Antibody replacements against an HMA domain-containing protein

Target, an HMA domain-containing protein from the Microgenomates group: MIKKTYKIKGMHCSSCPMLIEGELEDIGVKSRANYQKQIVEVEIEDERVTDEDIRQAVKRAGYEVEI

Starting antibody Fv, with heavy (HC) and light (LC) chains each numbered sequentially: VH: EVQLVESGGGLVQPGGSLRLSCAASGYDISSYIMNWVRQAPGKGLEWVGMIAAENDKPRYNQKFKDRFTISVDKSKNTLYLQMNSLRAEDTAVYYCARLDGEDGGLNLDYWGQGTLVTVSS VL: DIQMTQSPSSLSASVGDRVTITCRASKTIEDNLAWYQQKPGKAPKLLIYSADTLESGVPSRFSGSGSGTDFTLTISSLQPEDFATYYCQQTYSTRFTFGQGTKVEIK

Here is the predicted structure of the unmutated complex.
């Protein structure tokens, strides 16, 4: 199991982090988004899940990953 | 202060369509995820879906994905539910509800009074 | 989807009674649980979120407890206005689900 943290751009709605969590859930990734810190923490059990998979899930939720 | 008022319910035949509205006042709908929740007569609560007005991204209960569409008009502070191909089992009171996450715990803190949709032949 | 099962489905109680309602999740939801009260013909009203946090304006006779899969709503001294149906809801998964409800009736 791998844990990673990604910075997220543009969350202005306190409940909207759930959208990111939903898109990650859809690809089998457990996560927690934090509105105040503007981050998402993920737990990756499936080695086939890549950084690009995470980035695309965040994009589907309407946000962007920062470096 | 915060108020949610649903409208647009009524009697419709199977196969028909109906658009529900939820007018929000006392807050900016762009600051929250909004939800639709339904309740068939004498039954429990069933989540229909949600939308973030901030980015126009909806999520649905898979049961409804192909027939129902959630949208928002930020300039009118109003949430919509478009229902197509209606069936008898869609007969329910439809509520809109606001999802709050301000102190980290998610909850539906304000609900409208609901609008009744009756699908009958 | 995460199934939420409430017990009992209904109960009869007298004013002043201590009432306990349980809610069980089919997998761990940590503390991501809310409780709602609904009176006939009315919309649900939020009572408790995060398993044990009382919503502003809700009487202190209501309390919540639990984490993981097993949760409890307690009314310490039942009042006439508390006769209603109570629902739990998980907010762990974005596909929200509710318990089937517990109806609290006058004995």
């Amino acid at each position: 199991m791998i844990k990673k943290t990604y910075k997220i751009k543009g969350m202005h709605c306190s409940s909207c982090p759930m959208l990111i969590e939903g898109e990650l859930e859809d690809i089998g990734v457990k996560s927690r988004a934090n509105y105040q810190k503007q981050i998402v923490e993920v737990e990756i059990e499936d080695e086939r899940v890549t950084d690009e998979d995470i980035r695309q899930a965040v994009k589907r939720a309407g946000y962007e990953v920062e470096i | 202060e915060v108020q949610l008022v649903e409208s647009g319910g009524g009697l419709v035949q199977p196969g028909g369509s109906l658009r529900l509205s939820c007018a929000a006042s006392g807050y900016d709908i762009s600051s929250y995820i909004m939800n639709w929740v339904r309740q068939a007569p004498g039954k429990g609560l069933e989540w229909v879906g949600m939308i973030a007005a901030e980015n126009d991204k909806p999520r649905y209960n898979q049961k409804f994905k192909d027939r129902f569409t959630i949208s928002v008009d930020k300039s009118k502070n109003t949430l919509y539910l478009q229902m197509n191909s209606l069936r008898a089992e869609d007969t329910a009171v439809y509520y809109c509800a606001r999802l709050d996450g301000e102190d980290g715990g998610l909850n539906l803190d304000y609900w409208g009074q609901g609008t009744l949709v009756t699908v009958s032949s | 989807d995460i199934q939420m099962t409430q017990s009992p489905s209904s109960l009869s109680a007298s004013v002043g009674d201590r009432v306990t309602i349980t809610c069980r999740a089919s997998k761990t939801i940590e503390d991501n649980l809310a409780w709602y009260q609904q009176k006939p013909g009315k919309a649900p009203k939020l009572l408790i979120y995060s398993a044990d946090t009382l919503e502003s304006g809700v009487p202190s006779r209501f309390s919540g407890s639990g984490s993981g899969t097993d949760f409890t709503l307690t009314i310490s001294s039942l009042q006439p206005e508390d006769f209603a149906t109570y629902y739990c809801q998980q907010t762990y998964s974005t596909r929200f689900t509710f318990g089937q409800g517990t109806k609290v009736e006058i004995k």

All structures and binding effects described here are computed, not measured.

1. LC Y92 grazes target K30. Is predicted binding worse or better with LC Y92G? Result: Neither. Glycine makes no lasting contact, so the ring probably contributes little. The starting design remains the current lead.

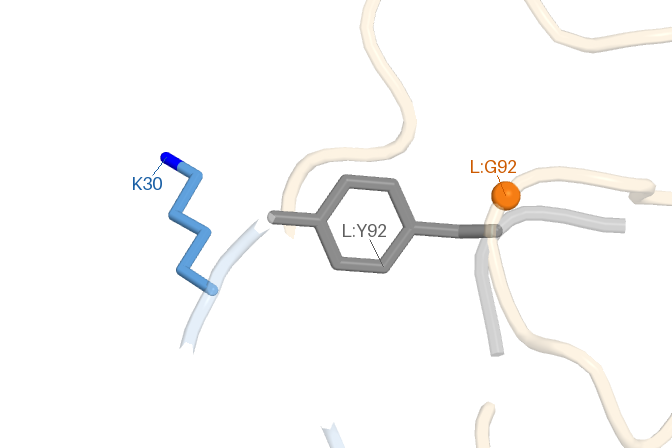
LC Y92G near target K30, with the old side chain gray, the new orange and target residues blue. Only one of the repeated predictions is pictured each time, with dashes for its possible hydrogen bonds; a bond that most other predictions lack is treated as absent in the text.

2. HC L106 rests against target S15 and M18. How does HC L106Y alter modelled recognition? Result: It improves, and this becomes the current lead. Tyrosine keeps both contacts, reaches target E21, and hydrogen-bonds to E21 and the M18 backbone. A larger side chain with a polar tip appears to suit this partly polar patch.

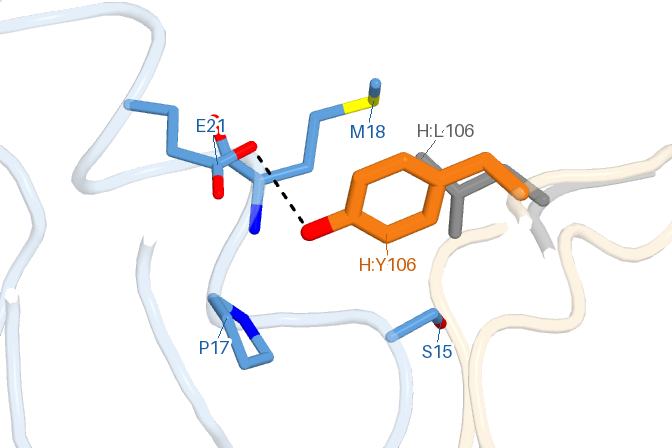
HC L106Y with target S15, P17, M18 and E21.

3. The HC S31 backbone hydrogen-bonds to target S14. Does HC S31D compromise predicted binding? Result: No, it roughly matches the current lead, which stays. The backbone-to-backbone bond survives, and such a bond needs no particular side chain.

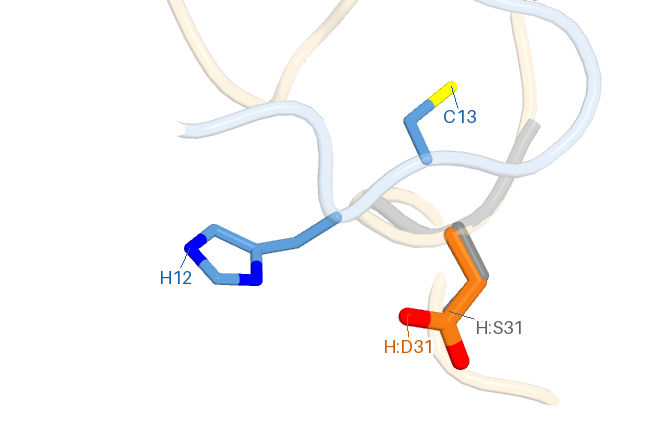
HC S31D with target H12 and C13.

4. LC T91 only brushes target M18. Is computed binding worse or better with LC T91L? Result: Neither, so threonine stays. Leucine is just as peripheral, and new contacts from HC L99 to target M18 and HC E102 to target Q36 bring no clear benefit.

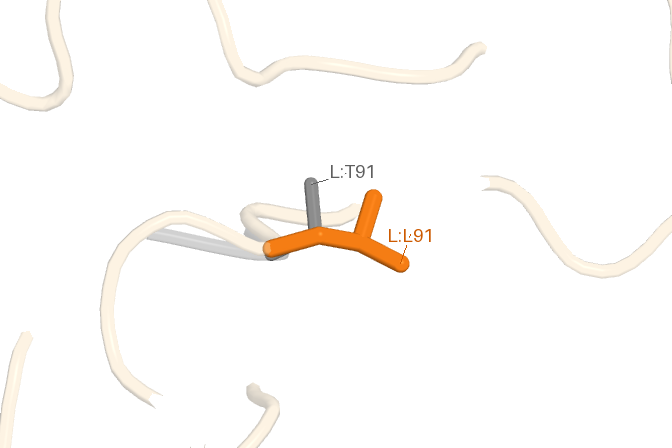
LC T91L, with no target residue close enough to draw.

5. HC K57 lies against target A61, HC Y106 engages target S15, M18 and E21, and LC Y92 skims target K30. How does HC K57R + HC Y106H + LC Y92S alter predicted recognition? Result: It worsens, and the set is dropped. Arginine makes only glancing contacts and serine no steady ones. Histidine hydrogen-bonds to target E21 and R32 but loses S15 and the M18 backbone bond. That loss may matter, though no replacement is tested alone.

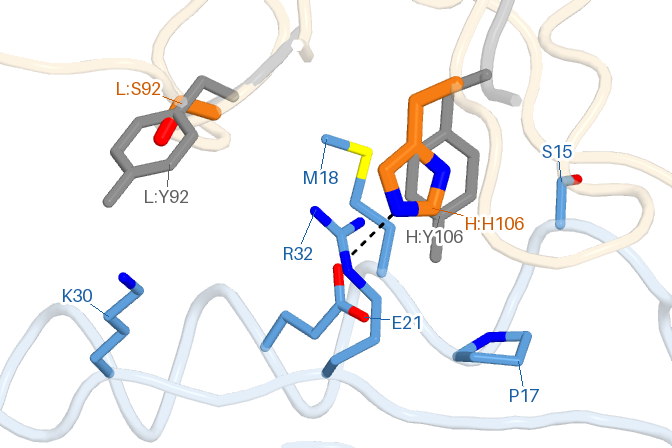
HC Y106H + LC Y92S with target S15, P17, M18, E21, K30 and R32.

6. HC E54 nestles against target H12, C13 and Y63, hydrogen-bonding to Y63 and the backbone of the other two. Does HC E54G compromise modelled binding? Result: Yes, so glutamate stays. Glycine has no steady contact, suggesting that the carboxylate anchors these target loops.

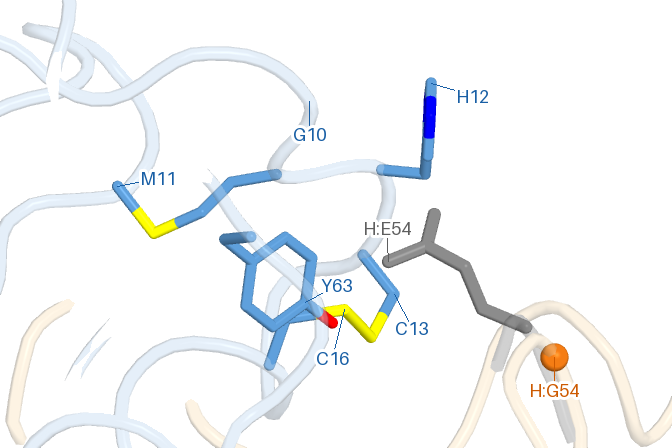
HC E54G with target G10 to C13, C16 and Y63.

7. HC E54 holds those loops, HC K57 meets target A61, and HC G101 grazes target S14 and S15. Is predicted binding worse or better with HC E54F + HC K57L + HC G101Q? Result: Worse, and none is kept. Phenylalanine contacts target H12, C16, L19 and Y63, while leucine retains A61. Glutamine reaches target P17 and hydrogen-bonds to the A33 and Y35 backbone. Losing the glutamate's hydrogen bonds is a plausible cause, although the effects cannot be separated.

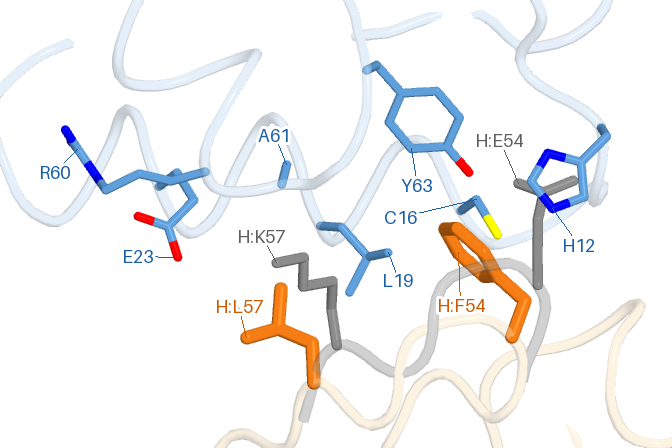
HC E54F + HC K57L with target H12, C16, L19, E23, R60, A61 and Y63.

8. HC G104 has no lasting contact with the target. How does HC G104Y alter computed recognition? Result: It improves, giving a new current lead. Tyrosine settles against target R32, and HC L99 gains contact with target M18. Aromatic rings pair well with arginine's flat, charged group, which may explain the gain.

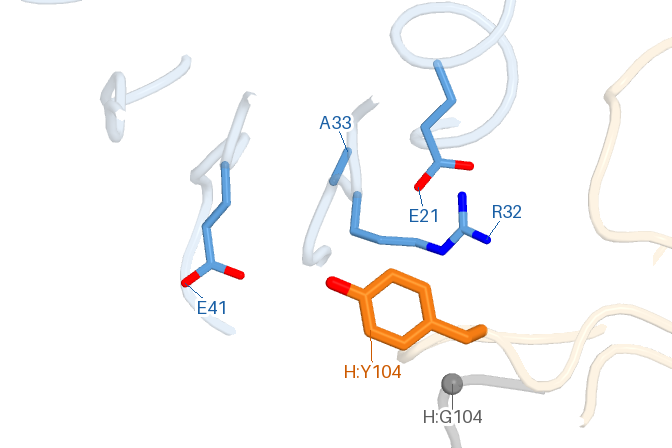
HC G104Y with target E21, R32, A33 and E41.

9. HC A52 sits against target L19. Does HC A52D compromise predicted binding? Result: Yes, so alanine stays. Aspartate keeps L19 and hydrogen-bonds to target H12 and Y63. However, HC E54 loses its bonds to the target H12 and C13 backbone, and HC S31 its bond to target S14. A second carboxylate so near HC E54 probably disturbs a better arrangement.

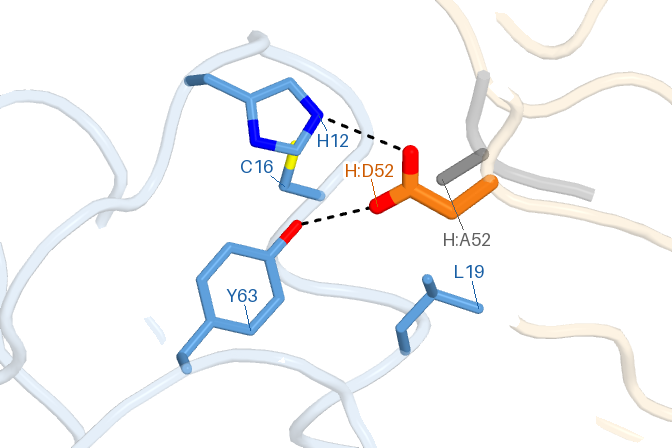
HC A52D with target H12, C16, L19 and Y63.

10. HC S30 lightly touches target C13. Is modelled binding worse or better with HC S30T? Result: Neither, and serine stays. Threonine makes the same faint contact, its extra methyl apparently finding nothing to fill.

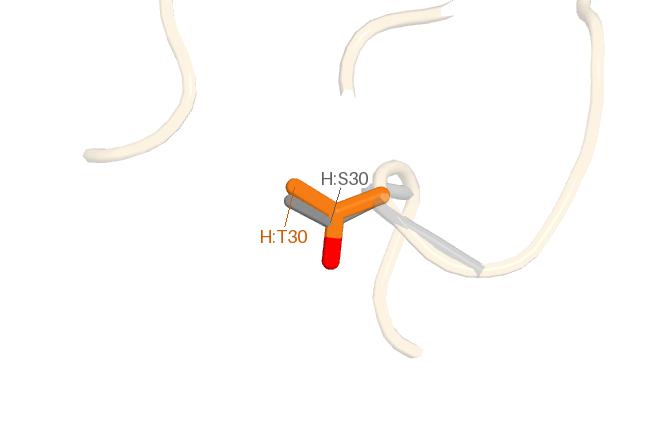
HC S30T, with no target residue near enough to show.

11. HC E54 still bonds to target H12, C13 and Y63. How does HC E54G alter predicted recognition now that HC Y104 is present? Result: It worsens greatly and is rejected. Glycine merely brushes H12, and the bond between HC S31 and target S14 disappears. New contacts from HC N55 to target H12 and LC Y92 to target K30 evidently cannot compensate.

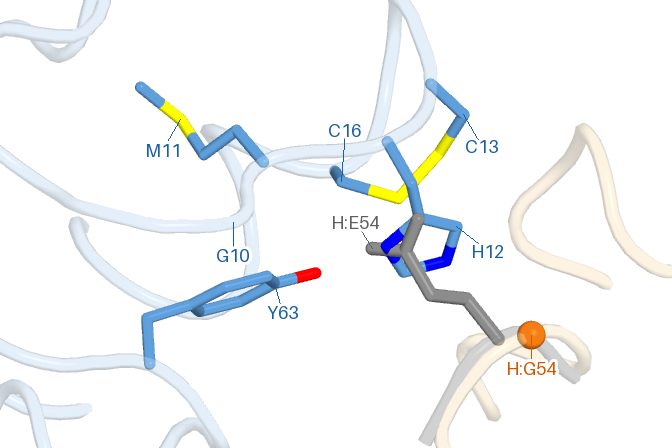
HC E54G beside target G10 to C13, C16 and Y63.

12. HC Y32 skims target C13, S14 and S15. HC I33 contacts target S15, C16 and L19, with a backbone bond to S15, while LC N32 has no steady partner. Does HC Y32Q + HC I33V + LC N32R compromise computed binding? Result: No, it is an improvement, and all three enter the current lead. Glutamine hydrogen-bonds to target S14, and valine preserves isoleucine's contacts. The new arginine sits near the like-charged target R32, and HC Y106 loses its bond to target E21. The S14 bond may help, but no single replacement can take the credit.

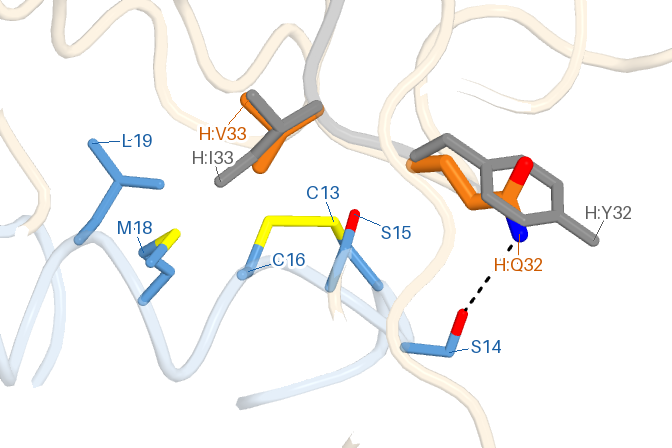
HC I33V + HC Y32Q with target C13 to C16, M18 and L19.

13. HC D103 makes no steady target contact. Is predicted binding worse or better with HC D103G? Result: Neither, so aspartate stays. Glycine grazes target R32 and A33, and HC Y104 loses its packing against target R32 and N34. A new bond from HC E102 to the target Y35 backbone may offset that loss.

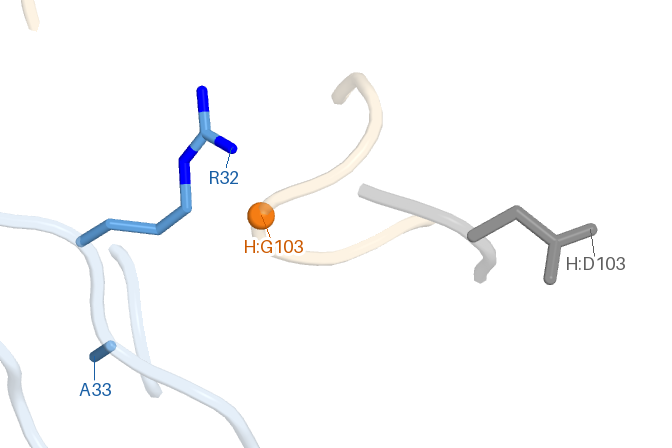
HC D103G with target R32 and A33, the old binder overlaid on the new pose.

14. HC Q32 bonds to target S14, HC A52 meets target L19, and HC G101 brushes target S14 and S15. How does HC Q32F + HC A52D + HC G101A alter modelled recognition? Result: It worsens, and the set is discarded. Phenylalanine gives up the S14 bond, while alanine lies against S14. Aspartate again bonds to target H12 and Y63 as HC E54 and HC S31 lose bonds to the target backbone. This echoes trial 9, though the other replacements may contribute.

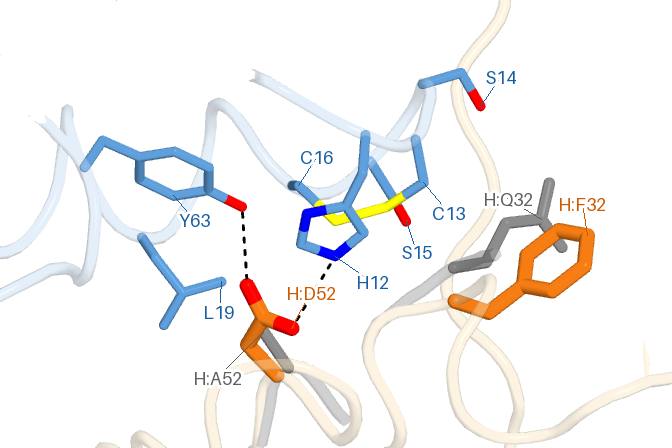
HC A52D + HC Q32F with target H12 to C16, L19 and Y63.

15. HC E54 now contacts target H12, C13 and Y63, bonding to Y63 and the H12 backbone. Does HC E54G compromise predicted binding in this setting? Result: Yes, and glutamate stays. Glycine has no lasting contact, and HC S31 again loses target S14. HC N55 picks up a bond to target Y63, apparently an inadequate substitute.

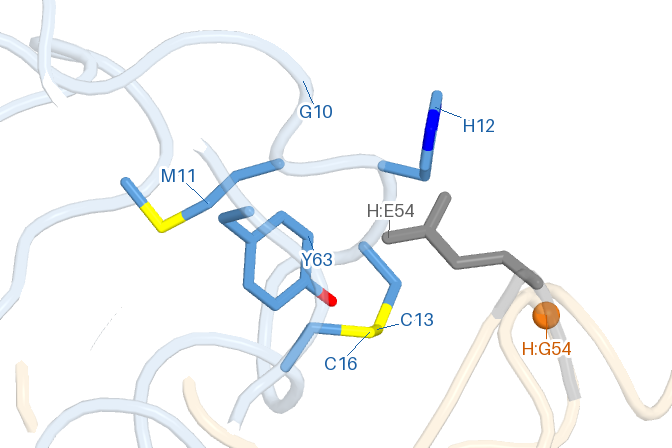
HC E54G amid target G10 to C13, C16 and Y63.

16. HC A52 rests against target L19, HC G101 skims target S14 and S15, and LC T91 grazes target M18. Is computed binding worse or better with HC A52D + HC G101A + LC T91W? Result: Worse, so none is kept. Alanine contacts both target serines, while tryptophan stays peripheral. Aspartate bonds to target H12 and Y63, and HC E54 and HC S31 again lose bonds to the target backbone, making it the likeliest cause.

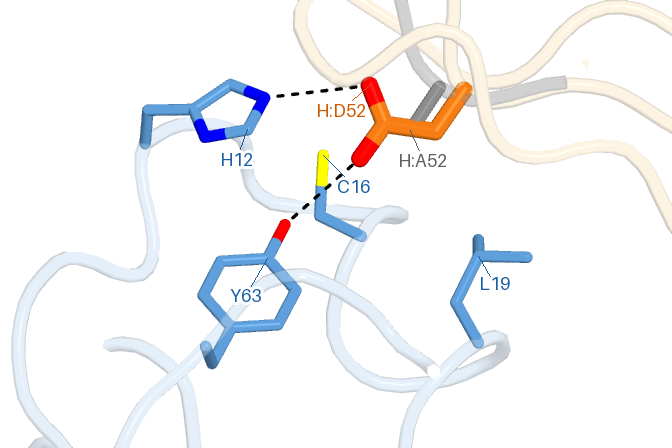
HC A52D beside target H12, C16, L19 and Y63.

17. HC S31 shares a backbone-to-backbone bond with target S14. How does HC S31D alter predicted recognition alongside HC Q32 and HC V33? Result: It is essentially unchanged, and serine stays. The bond persists, again suggesting that the main chain does the work.

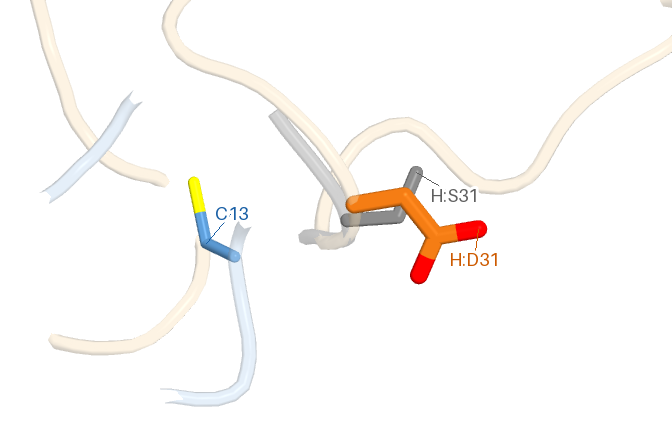
HC S31D near target C13.

The best design comes from trial 12 and carries HC Y32Q + HC I33V + HC G104Y + HC L106Y + LC N32R. It is predicted to bind far better than the starting design, with a confidently modelled interface.

Final sequence: VH: EVQLVESGGGLVQPGGSLRLSCAASGYDISSQVMNWVRQAPGKGLEWVGMIAAENDKPRYNQKFKDRFTISVDKSKNTLYLQMNSLRAEDTAVYYCARLDGEDYGYNLDYWGQGTLVTVSS VL: DIQMTQSPSSLSASVGDRVTITCRASKTIEDRLAWYQQKPGKAPKLLIYSADTLESGVPSRFSGSGSGTDFTLTISSLQPEDFATYYCQQTYSTRFTFGQGTKVEIK

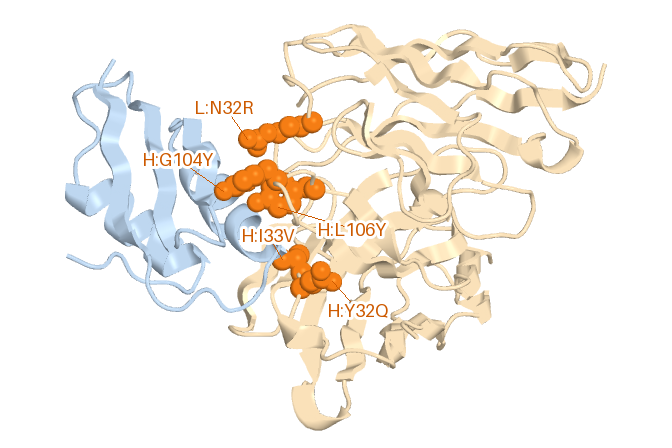
The final complex, with the target pale blue, the binder pale orange and changed side chains as orange spheres.

What does this target want from a binder? The predictions favor glutamate at HC 54, hydrogen-bonding to target H12 and Y63, with a small, uncharged alanine at HC 52 against target L19. They favor tyrosine at HC 106 over target S15 and M18, and at HC 104 beside target R32 and N34. Target S14 and S15 take backbone bonds from HC S31, V33 and L99, while the nonpolar HC V33, HC L99 and LC F96 cover target M18 and L19 between them. HC Q32 adds a polar partner for target S14, although it is supported only in combination.

Other modelled contacts go untested by replacement. HC R59 forms salt bridges with target E23 and D26, LC R95 with target D26, and LC E30 with target K30. LC S93 and T94 hydrogen-bond to target E25.

The predictions argue against removing the HC 54 carboxylate or placing aspartate beside it at HC 52, where new hydrogen bonds come at the expense of existing ones. The single replacements tried at HC 30, 31 and 103 and LC 91 and 92 offer little expected gain.